The target is a bacterial cupin type-2 domain-containing protein.

Target sequence: MDVTNYFPGDEMNLIDLGDGIKRKVTAYSDNLMCVEVHFEEGAVGALHSHPHEQITYILSGRFEFNIGGTKKILSAGDSTYKQPNIEHGAVCLEPGVLLDIFTPSRADFL

Starting minibinder sequence: QGRDEEQVRALDELKRRLLARKASSSQLEQMLRWVEAASENDSPSVQAQYRRIIRRLRRALRRRR

Backbone model:
Amino acid sequence: MDVTNYFPGDEMNLIDLGDGIKRKVTAYSDNLMCVEVHFEEGAVGALHSHPHEQITYILSGRFEFNIGGTKKILSAGDSTYKQPNIEHGAVCLEPGVLLDIFTPSRADFL
Amino acid sequence: QGRDEEQVRALDELKRRLLARKASSSQLEQMLRWVEAASENDSPSVQAQYRRIIRRLRRALRRRR
């Protein structure tokens, strides 16, 4: 079984999730996944939770995050960490792209 | 303190822009749920601003039926 090391961006699909959000899995293994999430102004990543740990790095735009009930406005260059099962979400204040990193991989995105 | 007011102002500005460009009912509903989840820890003045945003969104959604 061969390991995949290279994920050319033009070979990965940008999937329309509706309501101003699109998603592209950019690279993954069983234990790590990197995902671009593209937000239009006003699009909402609804409050939810999952067992995966997650880092988000903001590539562009401006967002209000709610993590465990604590709110913060963040922009390009900022990051968040979400523990397993912590409730979190974000609203897009200015259009942009989030880079989400999960461990383990979100198999439901594949 | 000042961060709380920045947050509510940013949401008020976003609301104004969504209404001006006639954002869909689904988008306004999602924003409404977001703002409703946001409101409890803030000063009375900031809480009042959140309540005004909520009332405006609810009014807009009622008119679109």

All structures and binding outcomes here come from computation, and none has been measured.

## Candidate 1: L11F, L14F

Both substitutions lie in the binder's first helix, where L11 grazes the target's E64, V91 and L93, and L14 rests against its E41 and G42. The pair is predicted to make the binder far less sticky toward the target.

F11 packs on target E64 and V91, and F14 on G42 and L93, but binder Q7 and Y50 lose their hydrogen bonds to target K71. The rings may be too bulky for the helix to sit as before.

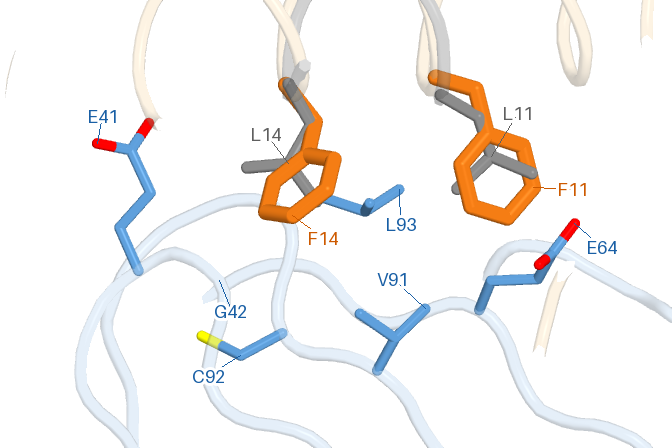
L11F and L14F near target E41, G42, E64, V91 and L93, with old side chains gray, new ones orange and target residues blue. Dashes in these pictures mark polar contacts in a single prediction; some don't hold up in repeat predictions, and the text doesn't count them.

## Candidate 2: E6K, Q7E, Q30F

Binder E6 forms a salt bridge with target R62, Q7 hydrogen-bonds to the target's K71 backbone, and Q30, in the second helix, hydrogen-bonds to target D19. With these substitutions, the binder is expected to bind much less tightly.

K6 loses the bridge, E7 puts a negative charge beside target E64, and F30 keeps its packing but cannot hydrogen-bond. Mismatched charges are a plausible cause.

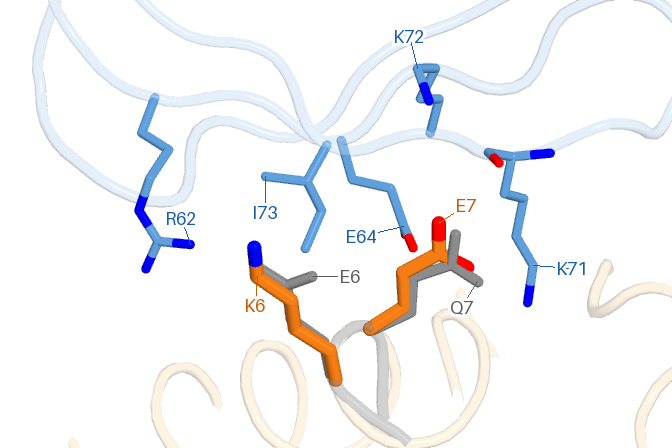
E6K and Q7E near target R62, E64, K71 and I73.

## Candidate 3: Q7N, M31L

Besides its backbone hydrogen bond, binder Q7 packs on target K71 and I73, while M31 only brushes target V44. In predicted binding, this pair is an improvement, and it becomes the best design so far.

The shorter N7 hydrogen-bonds to target E64 and still packs on I73. L31 lightly touches target V44 and V91. A neutral amide probably suits the acidic neighbor, though either substitution could be responsible. Both are carried forward.

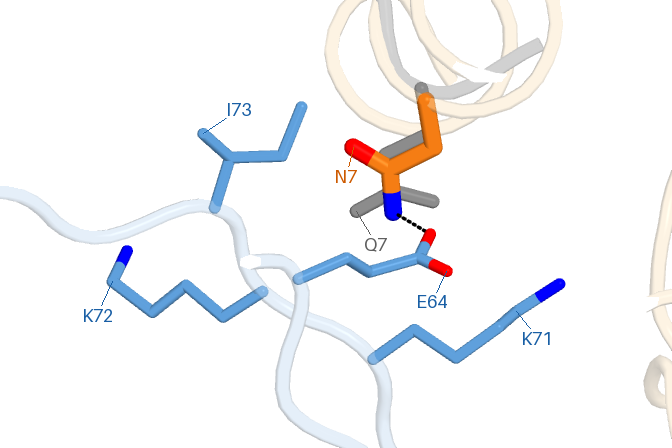
Q7N near target E64, K71 and I73.

## Candidate 4: E5R, Q30R, V46I

Binder E5 and V46 have no lasting target contact, whereas Q30 packs on target D19 and V44 and hydrogen-bonds to D19. The computed affinity roughly equals that of the best design so far, which stays in place.

R5 and I46 remain out of contact. R30 trades the hydrogen bond for a salt bridge, perhaps an even exchange because water competes for charged groups.

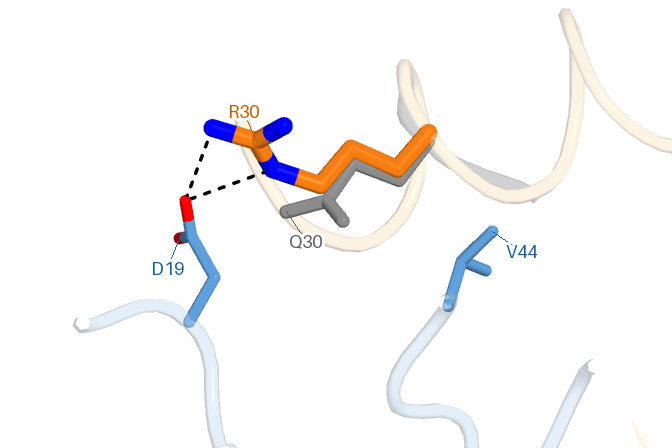
Q30R beside target D19 and V44.

## Candidate 5: L11Y, D42Y, Y50W

Binder L11 touches the target only lightly. D42, in a binder loop, forms a salt bridge with target K71, and Y50, in the third helix, hydrogen-bonds to that lysine. These substitutions leave the modelled binder far less sticky.

Y11 and Y42 both hydrogen-bond to target E64, while W50 makes no stable contact. The new bonds apparently cannot offset losing K71's partners, or perhaps crowding at binder position 11.

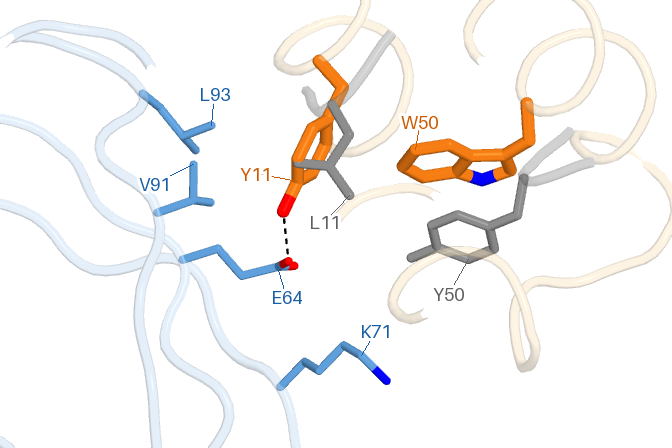
L11Y and Y50W near target E64, K71, V91 and L93.

## Candidate 6: S26T, A38V

Binder S26 hydrogen-bonds to target D19, and A38, in a loop, just reaches target K71. With both replaced, the binder is expected to bind about as tightly as the best design so far, and neither substitution is kept.

V38 packs on target N66 and makes a backbone hydrogen bond to K71, but binder positions 26 and 30 lose their hydrogen bonds to D19. Gains and losses may cancel.

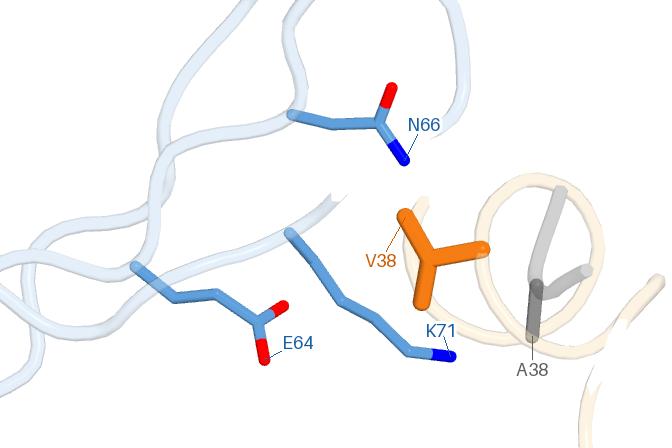
A38V near target E64, N66 and K71.

## Candidate 7: A10Q, L11F

Binder A10 sits lightly against target R62, I73 and L93, next to L11 and its slight contacts. In predicted binding, this candidate is a large step backward.

Q10 adds no firm contact. F11 packs on target E64, V91 and L93, yet binder E6 leaves target I73 and binder R17 loses its hydrogen bond to the L93 backbone. Again, extra bulk may be displacing the first helix.

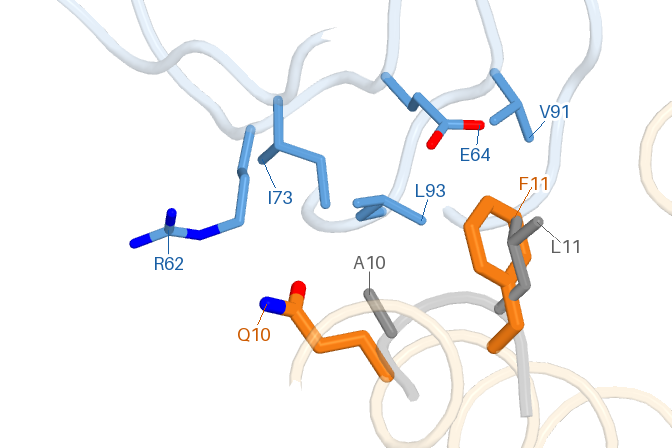
A10Q and L11F near target R62, E64, I73, V91 and L93.

## Candidate 8: L11F, R17M, D42E

Alongside the lightly touching L11, this candidate replaces binder R17, which binds target E41 and the L93 backbone, and D42, which pairs with target K71. Its computed affinity falls far below that of the best design so far.

No reliable bound arrangement emerges, so contacts cannot explain the result. Methionine cannot form a salt bridge, and F11 is a recurring suspect, though never tested alone.

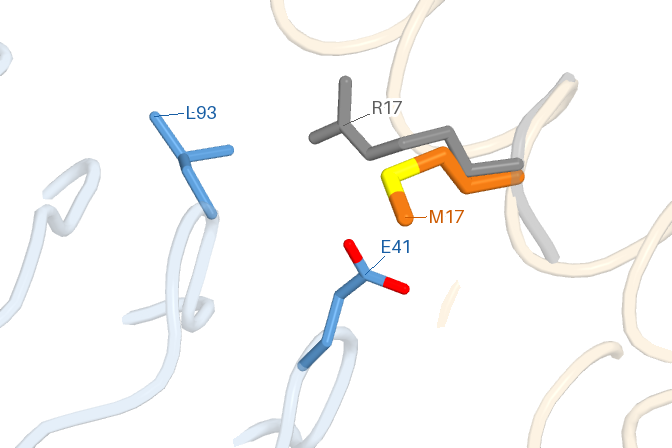
R17M near target E41 and L93, with the variant overlaid on the earlier design's pose.

## Candidate 9: S26Q, Q27K, Q30K

In the binder's second helix, S26 and Q30 hydrogen-bond to target D19, and Q27 skims target E41. The substitutions make the binder neither more nor less sticky in the prediction, and are not kept.

K27 forms a salt bridge with target E40 and hydrogen-bonds to the E41 backbone, while K30 pairs with D19. However, Q26 loses its hydrogen bond, as does binder R21 to the E41 backbone, possibly offsetting those gains.

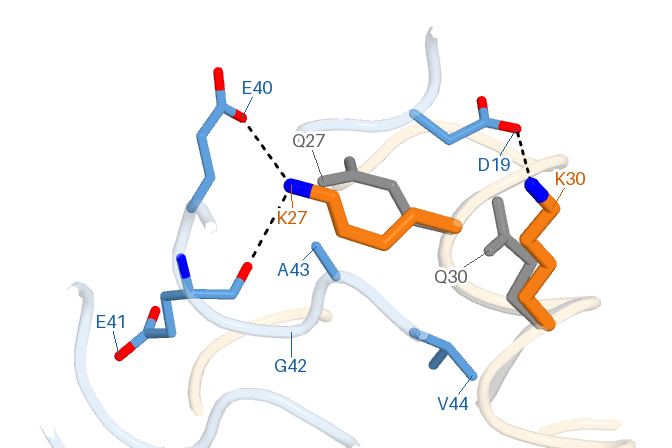
Q27K and Q30K near target D19, E40, E41, G42 and V44.

## Candidate 10: W34F, A37L, D42Y

Binder W34 lies across target V44, L47, F65, N66 and G89 through V91, and hydrogen-bonds to E64. A37 grazes target L47 and N66, and D42 pairs with target K71. With these substitutions, the binder is expected to bind less tightly.

F34 covers less surface and lacks tryptophan's hydrogen-bonding NH, while Y42 gives up the salt bridge. L37 packs on target L47, which seems insufficient compensation.

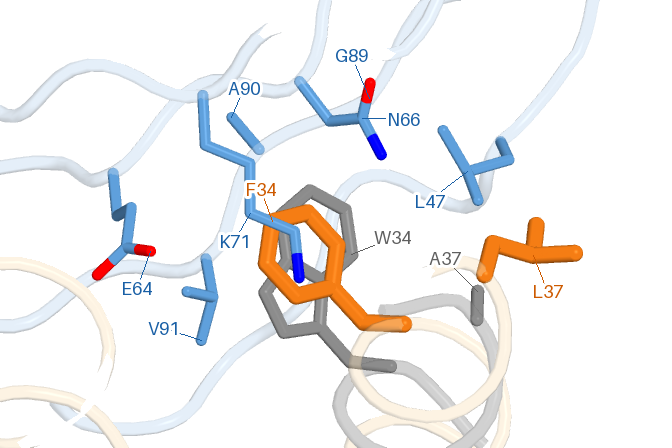
W34F and A37L near target L47, E64, N66, K71 and V91.

## Candidate 11: A38I, Y50N

Both binder positions adjoin target K71, with A38 touching it lightly and Y50 hydrogen-bonding to it. For predicted binding, the pair is a step backward.

I38 packs on target N66 and K71 and adds a backbone hydrogen bond, but N50 makes no lasting contact. Since the similar V38 was tolerated, losing the tyrosine is the likelier cause, although this is not isolated.

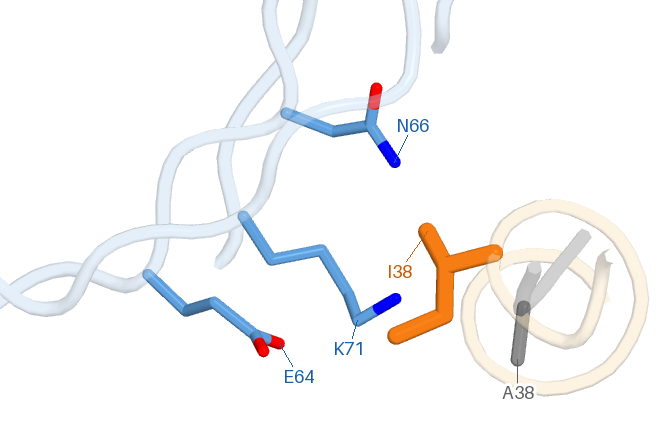
A38I near target E64, N66 and K71.

## Candidate 12: W34K, Y50Q

Binder W34 supplies broad packing against the target's strands, and Y50 a hydrogen bond to target K71. The computed affinity of this candidate trails the best design so far by a wide margin.

Neither new residue holds a target contact, and the binder settles in a different pose. A flexible, charged lysine probably cannot replace the flat ring as an anchor.

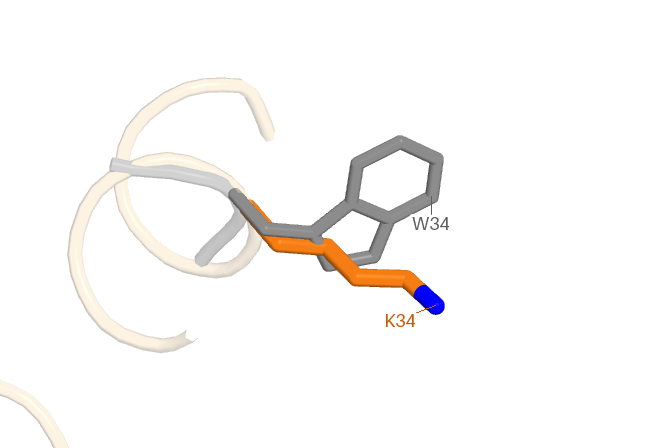
W34K with the old binder overlaid on the new pose, where no target residue is close enough to draw.

## Candidate 13: R17K, Q30H

Binder R17 packs on and forms a salt bridge with target E41, and hydrogen-bonds to the L93 backbone. Q30 contacts target D19 and V44. The pair leaves predicted stickiness about unchanged and is not carried forward.

K17 retains only the salt bridge, while H30 reproduces glutamine's contacts. This suggests that charge is the main requirement at binder position 17.

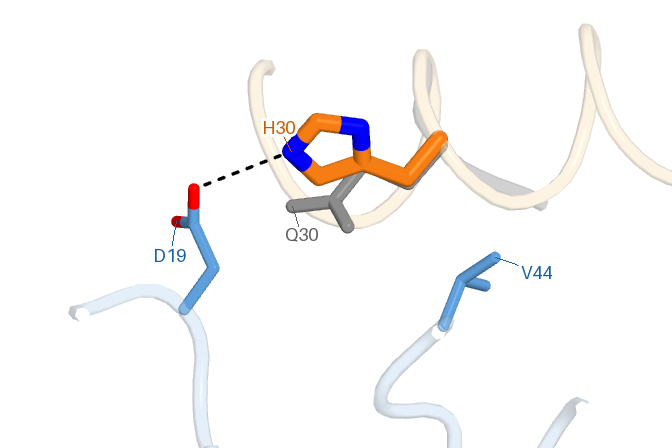
Q30H beside target D19 and V44.

## Candidate 14: A10T, R21Y, L31F

Binder A10 and L31 make only glancing contacts, whereas R21 holds target E41 through a salt bridge and a backbone hydrogen bond. With these substitutions, the binder is expected to bind far less tightly.

T10 packs on target I73 and L93, and F31 on V91, but Y21 hardly reaches E41, and binder R17 loses its bond to the L93 backbone. Lost charge pairing, added bulk or both could be responsible.

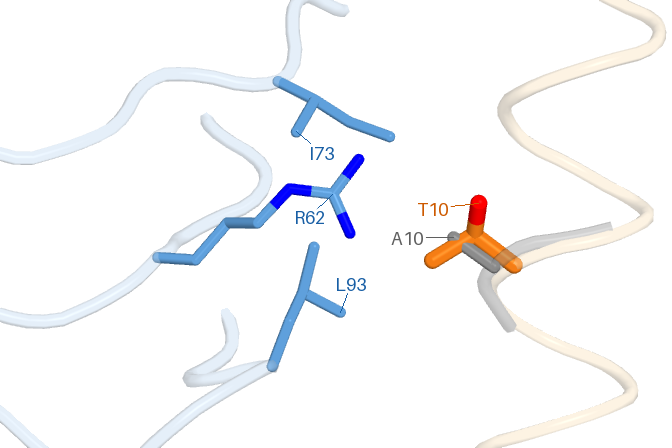
A10T near target R62, I73 and L93.

## Candidate 15: L11I, Q27R, Q30N

Binder L11 grazes target E64, V91 and L93, Q27 skims target E41, and Q30 contacts target D19 and V44. In predicted binding, this candidate improves on the best design so far and replaces it.

I11 packs on target E64 without aromatic bulk. R27 pairs with target E40, hydrogen-bonds to the E41 backbone and lies over G42 and A43. N30 keeps only the V44 packing. Arginine looks well suited here, but K27 made similar contacts without a net gain, so the credit stays with the group.

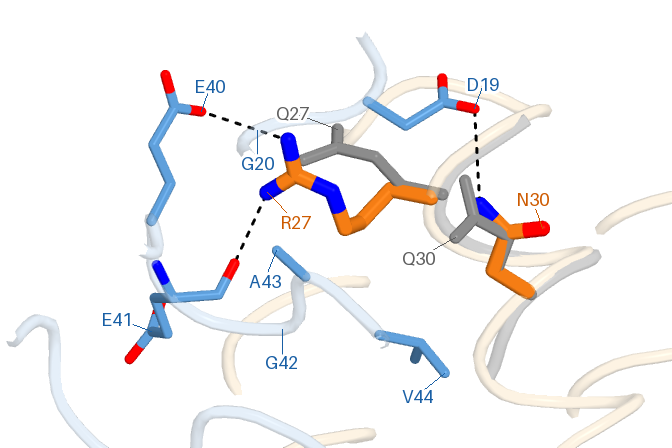
Q27R and Q30N near target D19, E40, E41, G42, A43 and V44.

## Candidate 16: R21K, N41G

Binder R21 now contacts target E41 through a salt bridge alone, and binder N41, in a loop, has no steady partner. The computed affinity about equals that of the best design so far, which is retained.

K21 preserves the bridge and G41 stays out of contact. Either positive side chain appears adequate at binder position 21.

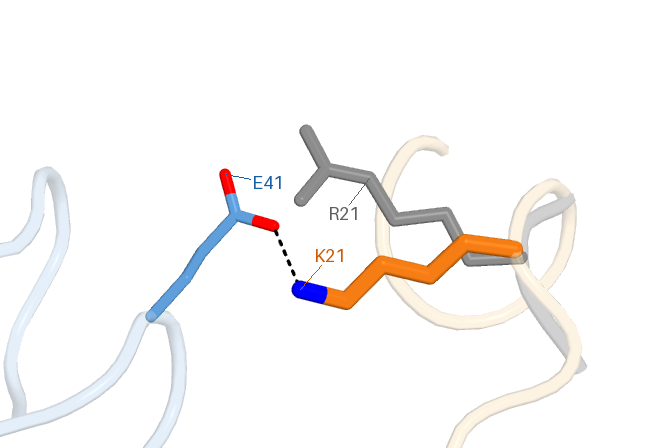
R21K beside target E41.

## Candidate 17: A37N, N41G

Binder A37 brushes target L47 and N66, while binder N41 makes no lasting contact. These substitutions render the modelled binder no more or less sticky, and are not kept.

N37 packs on target L47 and binder N7 regains a hydrogen bond to target E64, but binder W34 loses its packing on E64. These small shifts seem to balance.

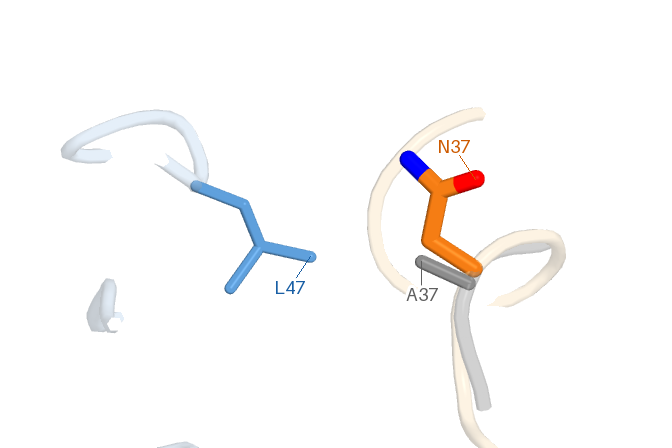
A37N beside target L47.

## What the predictions favor

The best design overall is candidate 15, which carries Q7N, L11I, Q27R, Q30N and M31L. It is predicted to bind better than the start, with a confidently modelled interface.

Final sequence: QGRDEENVRAIDELKRRLLARKASSSRLENLLRWVEAASENDSPSVQAQYRRIIRRLRRALRRRR

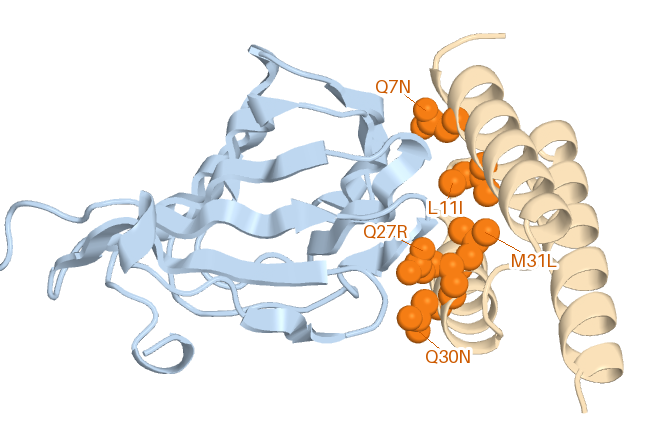
The final complex, with the target pale blue, the binder pale orange and side chains that differ from the start as orange spheres.

Because substitutions came in groups, the preferences at single positions are inferences. The predictions favor tryptophan at binder position 34, lying across the target's strands and hydrogen-bonding to its E64. They favor positive side chains at binder positions 17, 21 and 27, facing the target's acidic E40 and E41. Lysine serves at 17 and 21, while the best design uses arginine throughout.

Near target K71, they favor keeping binder D42 and Y50, although Y50 shows no steady contact in the final model. Binder position 7 suits a small neutral amide, and positions 11, 14 and 31 suit aliphatic side chains. Position 30 accepts varied polar or positive residues.

The predictions argue against aromatic rings at binder position 11, negative charge beside target E64, and giving up the salt bridges to target E41 or K71. Added packing repeatedly fails to help when established polar contacts are lost with it.